The target is a fluoroacetyl-CoA-specific thioesterase-like domain-containing protein from Corynebacterium, possibly a single domain of it.

Target sequence: MLTPNDTFTMDYTVAPGHTVGDILPEAAEFTALPDVFTTGCLLAIMEWACIRQLNPHLGEGQISLGVGMTMTHDAPCTTGARLVIECTPTQVTEKFVTWEVEVRAADTAVVMGRGTHTRAIVAREKFSAAVNRAAPELGGEQLRNP

Starting binder, 76 residues: GEDLLEEFGDVPELQRLLVRFMLSYVRNQGPGGDEELEDAMIDLWLALRSGDREGVEAAARKHPKLMEKMREFARQ

Predicted starting complex, target first:
């Protein structure tokens, strides 16, 4: 299992598709904004780093799922900005991990955002079955990658 | 038997309560945690995601320790 306080670091460069103008092109309210890196993608890269750190410690047939996330989006940036994501496990149990996560500019160390993230470790097959069981009532399709 | 979902409101209310309980639990644990309780939380959580009311009730009946702790948590 992960060691508490063992920081993982990941690099990321803001891509053209990850700004407010591109993330939901059908949403006129988004496309009308100045075209900065979207808060949704900030959340996504914070989650991505946590998944990357945890994955090597999972057993056969296990996955992790997000339970909760808190974040602040502290500074804006634009396409081409080079960012560094640091995630540090602060609580590690048999089935749960909580991280503190920080994203900052690589060159200036300006903080883009901070937050916490909790993931649960589950059996892939049990999760996929649960989602597929619920999908018809929500009007959704069966999973493409169960 | 008793309707456990009515005791906790409805399925969405039970799901929200469980998520809050899990986050509180993890925040307050030392290394390793309580494996039996964590297995119970995952079992109920996946049952809730399935939308199967009978499955949710079965998971709750299987894990009375969890349900008691969730009742205590809800009173706070």
């Amino acid at each position: 299992m992960l060691t508490p306080n063992d920081t993982f670091t990941m690099d990321y460069t803001v891509a053209p598709g990850h700004t407010v103008g591109d993330i939901l092109p059908e949403a006129a309210e988004f496309t009308a904004l100045p075209d900065v890196f979207t808060t949704g993608c900030l959340l996504a890269i914070m989650e991505w780093a946590c998944i990357r750190q945890l994955n090597p410690h999972l057993g056969e047939g296990q996955i992790s799922l997000g339970v909760g996330m808190t974040m602040t989006h502290d500074a804006p940036c634009t396409t081409g900005a080079r960012l560094v994501i640091e995630c540090t496990p602060t609580q590690v149990t048999e089935k749960f991990v909580t991280w503190e996560v920080e994203v900052r500019a690589a060159d200036t160390a300006v903080v883009m955002g901070r937050g916490t993230h909790t993931r649960a470790i589950v059996a892939r097959e049990k999760f996929s079955a649960a989602v597929n069981r619920a999908a018809p009532e929500l009007g959704g399709e069966q999973l493409r990658n169960p | 038997g008793e309707d456990l979902l009515e005791e906790f409101g409805d399925v969405p209310e039970l799901q929200r309560l469980l998520v809050r309980f899990m986050l509180s639990y993890v925040r307050n644990q030392g290394p390793g945690g309580d494996e039996e309780l964590e297995d119970a939380m995952i079992d109920l959580w996946l049952a809730l995601r399935s939308g199967d009311r009978e499955g949710v009730e079965a998971a709750a009946r299987k894990h009375p320790k969890l349900m008691e702790k969730m009742r205590e948590f809800a009173r706070q």

The target site combines strand residues, including L65, V67, F96, T118 and V122, with a loop at T93–K95 and a helical stretch from K126 to L138. The binder meets it mainly through its second and third helices. Below, residues numbered 65 or higher are the target's, and lower numbers are the binder's.

Nothing here is measured: every structure and effect is a prediction. Each step makes substitutions in the incumbent, the best design so far, and is compared with it.

## Step 1

Binder V26 rests on target F96, E38 hydrogen-bonds to T93 and the backbone of E94 and K95, and D39 forms a salt bridge with K95. What does V26P/E38M/D39N do?

Result: Predicted affinity falls sharply, and no reliable pose emerges. Proline may distort helix 2 while the other substitutions strip charges from beside the target loop, but their effects cannot be separated.

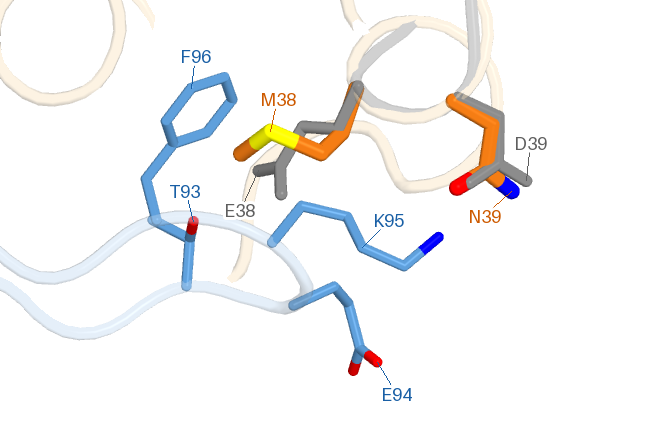
E38M and D39N overlaid on the earlier pose near target T93–F96, with old side chains gray, new ones orange and target residues blue. These views use one predicted model apiece and draw its polar contacts as dashes; a bond that most other predictions lack is treated as absent in the text.

## Step 2

G51, in a binder loop, only grazes target A134 and E137. How does G51L fare?

Result: It is predicted to strengthen binding and becomes the incumbent. L51 lies against A134, E137 and L138, probably covering surface that glycine leaves bare. Neighboring D52 also gains a salt bridge with target R133.

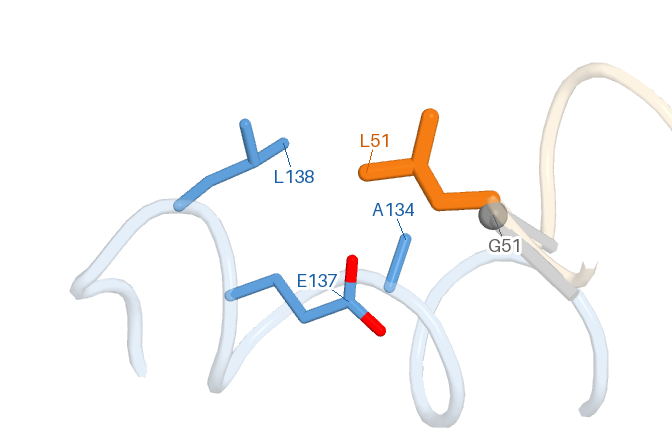
G51L with target A134, E137 and L138.

## Step 3

Binder R27 brushes target Q91, Q29 rests on T93, and R49 lightly touches several residues, including F127 and A130. What follows from R27Y/Q29N/R49H?

Result: Predicted affinity holds about level, so the incumbent stays. H49 settles on F127 while N29 loosens from T93, and these shifts may offset each other.

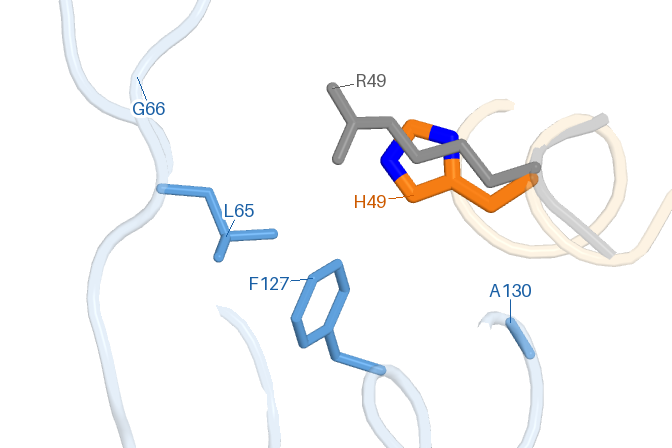
R49H with target L65, G66, F127 and A130.

## Step 4

Binder M22 sits on target F96, R27 skims Q91, and E38 bonds to the target loop. What about M22N/R27V/E38D?

Result: The calculation strongly disfavors it and cannot place the binder with confidence. Asparagine is a polar partner for an aromatic ring, and aspartate may be too short to reach the loop, though neither is tested alone.

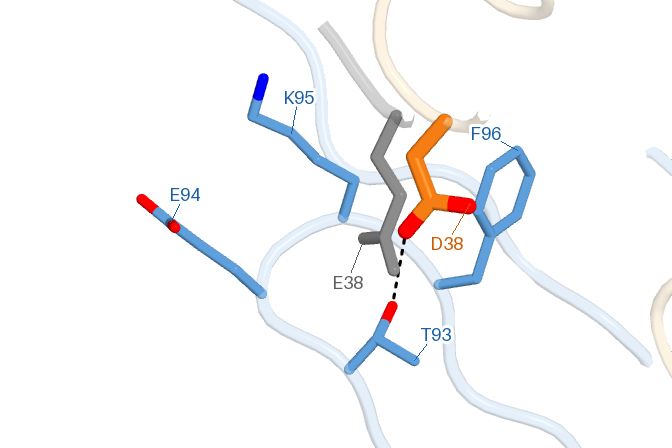
E38D with target T93–F96.

## Step 5

R27 has only slight contact with target Q91. Does reversing its charge with R27E matter?

Result: Predicted binding is essentially unchanged, and the incumbent remains. E27 is just as loosely engaged, suggesting that charge matters little here.

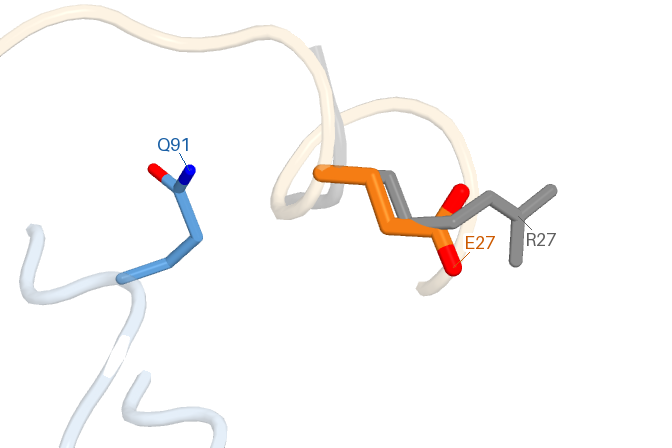
R27E with target Q91.

## Step 6

Binder G32 grazes target V92–E94, R49 brushes F127 and its surroundings, and L51 covers A134, E137 and L138. What is the effect of G32D/R49M/L51G?

Result: The calculation has no clear preference, so nothing is carried forward. D32 finds no lasting partner, M49 rests on F127, and the G51 backbone hydrogen-bonds to R133. These gains may compensate for the missing leucine.

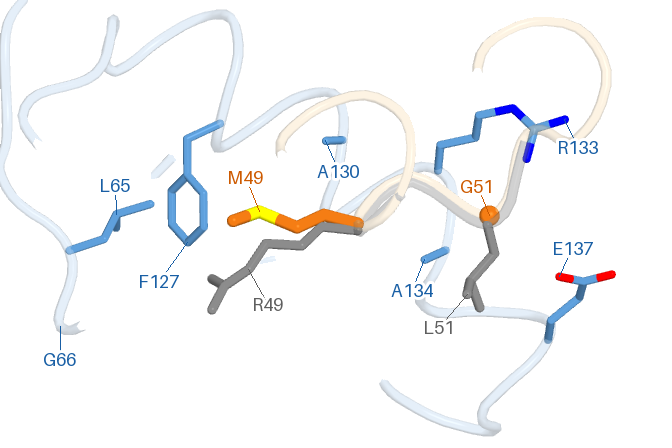
R49M and L51G with target residues including F127, A130, R133 and A134.

## Step 7

Binder E38 and D39 make polar contacts with the target loop, while I42 nestles against K95, F96 and V122. How does E38V/D39I/I42F compare?

Result: It is expected to hurt greatly, and the pose becomes uncertain. Valine and isoleucine cannot reproduce the side-chain hydrogen bonds or salt bridge, and phenylalanine may crowd the space around position 42.

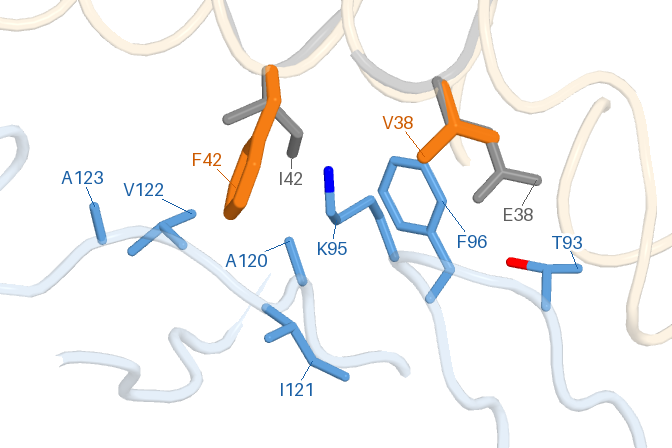
I42F and E38V overlaid on the earlier pose, with target residues including T93, K95, F96 and V122.

## Step 8

Binder Q29 leans on target T93, G32 skims V92–E94, and L51 lies along the target helix. What happens with Q29P/G32D/L51G?

Result: The variant is predicted to bind more weakly. P29 contacts Q91 and T93, but G51 only grazes the helix, and E38 loses its bond to the E94 backbone. Step 6 shares two of these substitutions without a loss, so the difference may lie in the proline or in lacking M49.

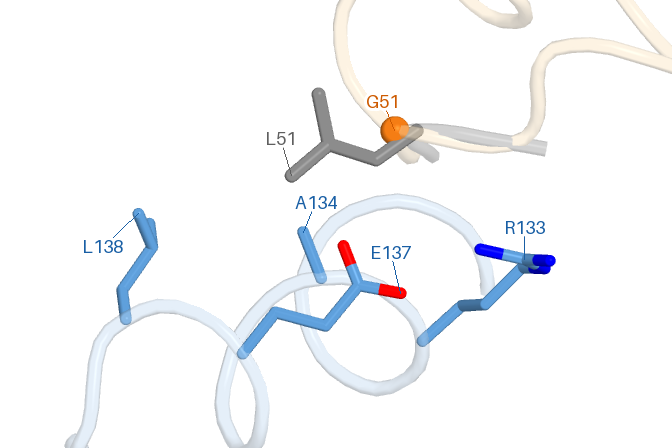
L51G with target R133, A134, E137 and L138.

## Step 9

Binder W45 spreads over target L65, V67 and A120. What does W45L change?

Result: Predicted affinity hardly moves, and the incumbent stands. L45 only brushes V67, and binder L23 loses its hold on that residue. The contacts do not explain why this costs so little.

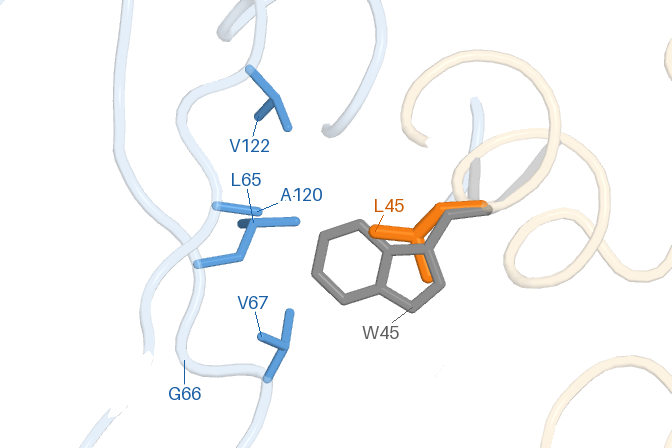
W45L with target L65, G66, V67, A120 and V122.

## Step 10

Binder R27 skims target Q91, S50 sits against A130 and R133, and D52 pairs with R133. How is R27V/S50A/D52E received?

Result: It is predicted to weaken binding severely, with no trustworthy pose. The changes at 50 and 52 look mild but may upset the fit around R133. R27V could also contribute, since valine suits helices less well than arginine.

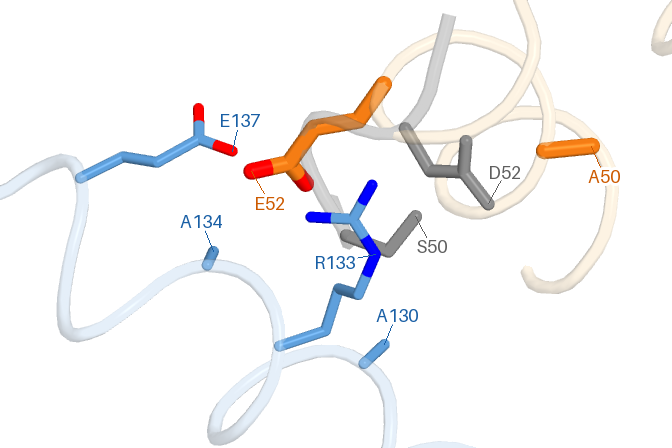
S50A and D52E overlaid on the earlier pose near target A130, R133, A134 and E137.

## Step 11

Binder Q29 touches target T93, E38 bonds to the loop, and I42 meets K95, F96 and V122. Where does Q29R/E38S/I42H lead?

Result: Predicted affinity drops steeply, and the model settles on no dependable complex. Serine probably lacks glutamate's reach, and histidine brings polar atoms into a largely hydrophobic contact.

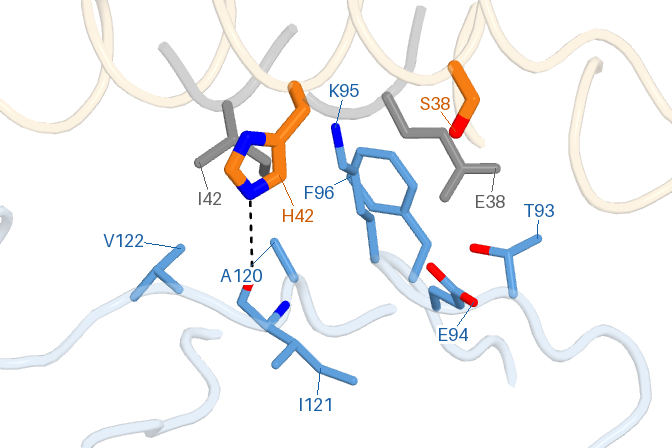
I42H and E38S with target T93–F96 and A120–V122.

## Step 12

Q29 and E38 both contact target T93, while L51 rests on A134, E137 and L138. What comes of Q29M/E38A/L51F?

Result: This variant is heavily disfavored by the calculation, which leaves its placement unresolved. Alanine cannot make the side-chain hydrogen bonds of E38, a plausible cause, although the other substitutions may share responsibility.

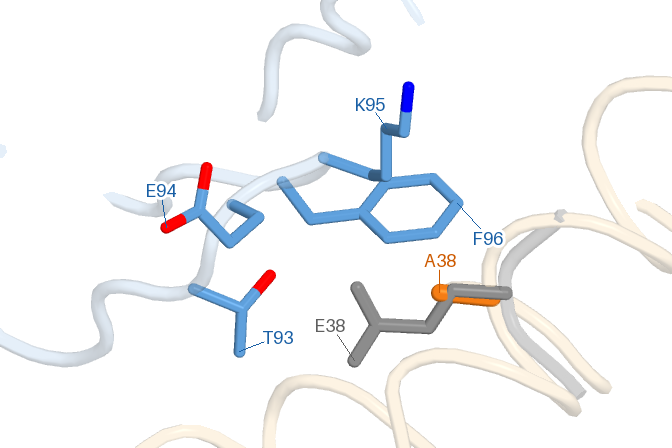
E38A with target T93–F96.

## Step 13

Besides bonding to the target loop, E38 lies against K95 and F96. What does E38Y do alone?

Result: It is expected to hurt binding. Y38 contacts T93 and F96, and binder R27 gains a backbone hydrogen bond with Q91, but the glutamate's bonds disappear. Binder Q29 and E35 also lose their packing on the loop. An aromatic ring apparently cannot replace a carboxylate that accepts several hydrogen bonds.

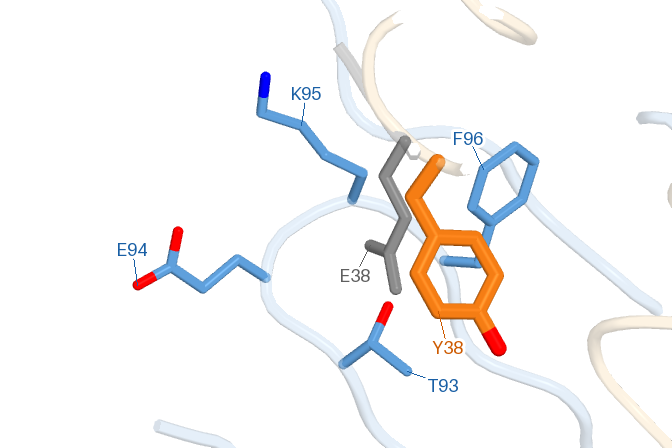
E38Y with target T93–F96.

## Step 14

Binder L23 rests on target V67 and T118, R27 grazes Q91, and R49 lightly touches F127, A130 and others. How does L23I/R27E/R49I perform?

Result: Predicted affinity rises, making this the incumbent. I23 retains T118, I49 fits against F127 and A130, and binder W45 trades A120 for F127. R27E is neutral alone in step 5, so the isoleucines are the likelier contributors, perhaps through a closer hydrophobic fit.

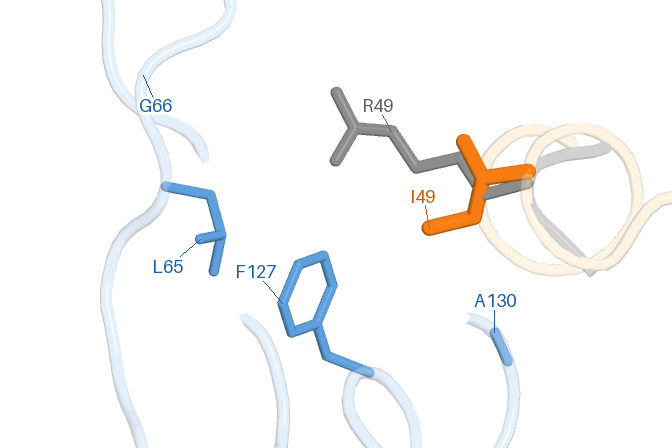
R49I with target L65, G66, F127 and A130.

## Step 15

Binder loop residue G30 has no persistent contact with the target. Does G30A make a difference?

Result: It is expected neither to help nor to hurt, and is not kept. A30 also stays clear of the target, which probably explains the indifference.

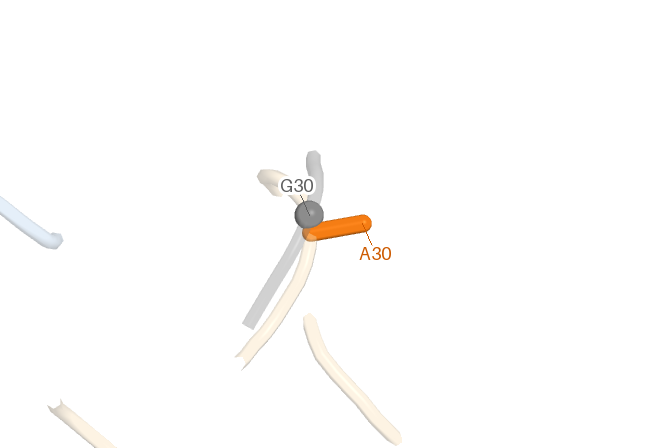
G30A, with no target residue close enough to draw.

## Step 16

Binder E35 lies against the like-charged target E94, I49 contacts F127 and A130, and S50 touches A130 and R133, bonding to the latter through backbone. What about E35K/I49M/S50I?

Result: The variant is predicted to bind much more weakly. K35 forms a salt bridge with E94 but also approaches the positive K95. M49 keeps only F127, I50 shifts to A130 and A134 without the R133 bond, and binder I23 leaves T118. The bulkier residue at 50 may displace the binder, though this is not isolated.

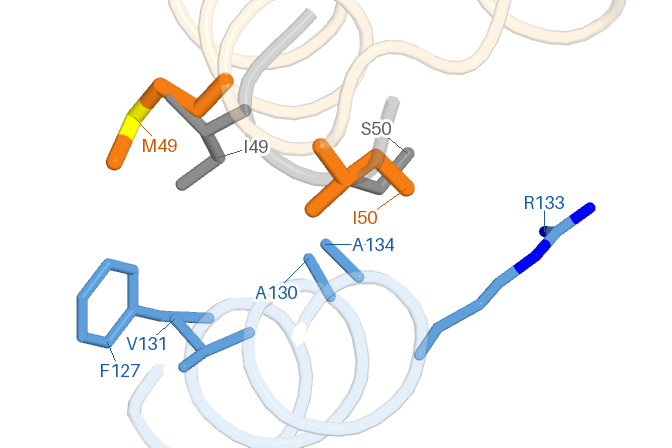
S50I and I49M with target F127, A130, V131, R133 and A134.

## Step 17

E38 bonds to the target loop, I42 contacts K95, F96 and V122, and I49 sits on F127 and A130. What does E38Y/I42L/I49K bring?

Result: It is predicted to weaken binding greatly. L42 keeps the same partners, but Y38 again lacks the loop hydrogen bonds and K49 loses A130. Binder I23, Y25 and Q29 also shed contacts. The cost of E38Y is probably compounded by the other substitutions.

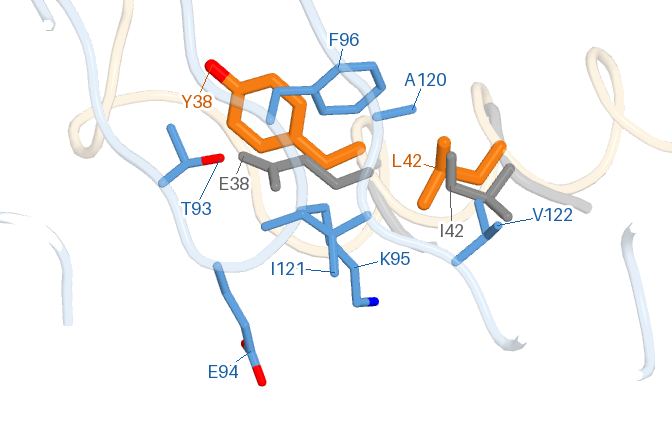
I42L and E38Y with target T93–F96 and A120–V122.

## Step 18

Binder V19 brushes target V67, E35 sits beside E94, and W45 covers L65, V67, V122 and F127. How does V19R/E35K/W45L compare?

Result: It is predicted to bind more tightly and becomes the incumbent. R19 hydrogen-bonds to the G66 backbone and lies along V67. K35 stays against E94 without the like-charge clash, L45 only grazes L65, and binder I49 gains V131. The new bond and reduced repulsion may both help, but neither is tested separately.

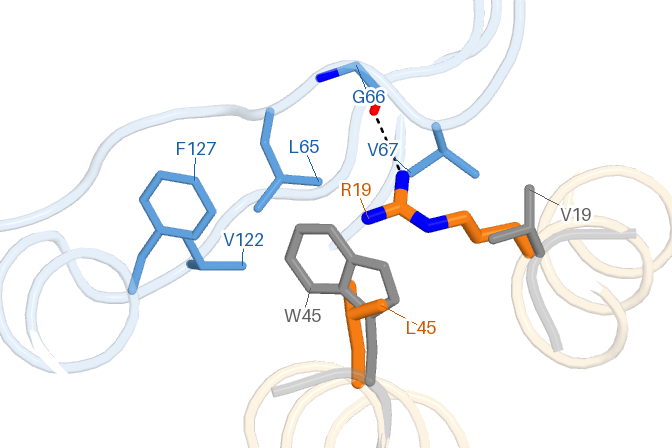
W45L and V19R with target L65, G66, V67, V122 and F127.

## The final design

The best design overall comes from step 18 and carries V19R/L23I/R27E/E35K/W45L/R49I/G51L. It is predicted to bind far more tightly than the start, with a confidently modelled interface.

Final sequence: GEDLLEEFGDVPELQRLLRRFMISYVENQGPGGDKELEDAMIDLLLALISLDREGVEAAARKHPKLMEKMREFARQ

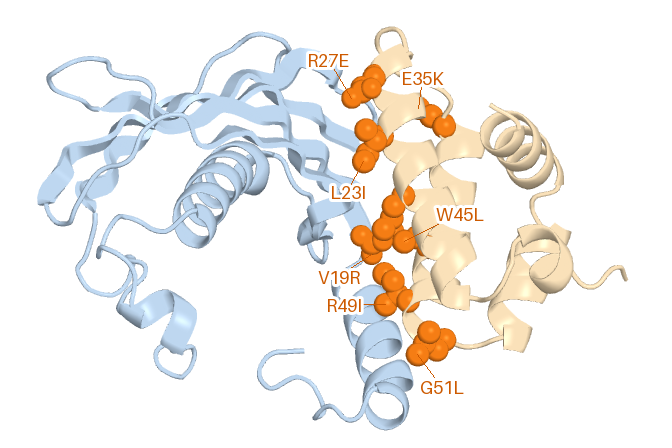
The final complex, with the target pale blue, the binder pale orange and side chains that differ from the start as orange spheres.

## What this target wants

The predictions favor a hydrophobic cluster around target F96, supplied by binder M22, Y25, V26, M41 and I42. Beside it, they favor glutamate at 38, hydrogen-bonded to the target loop, with D39 paired to K95. Every variant that replaces E38 is disfavored, although only tyrosine is tested alone.

Along the target helix, the favored design uses aliphatic side chains at 46, 49 and 51, with a small serine at 50 and D52 facing R133. On the strands, it places I23 against V67 and T118 and R19 within reach of the G66 backbone. Lysine at 35 suits the neighboring E94 in this combination, though it also appears in a disfavored variant.

Position 27 tolerates either charge, 30 accepts alanine, and 45 need not be aromatic. The predictions argue against giving up the carboxylate at 38. More tentatively, since these changes come in groups, they discourage proline in helix 2, a polar residue at 22, rings at 42 and changes to S50 or D52.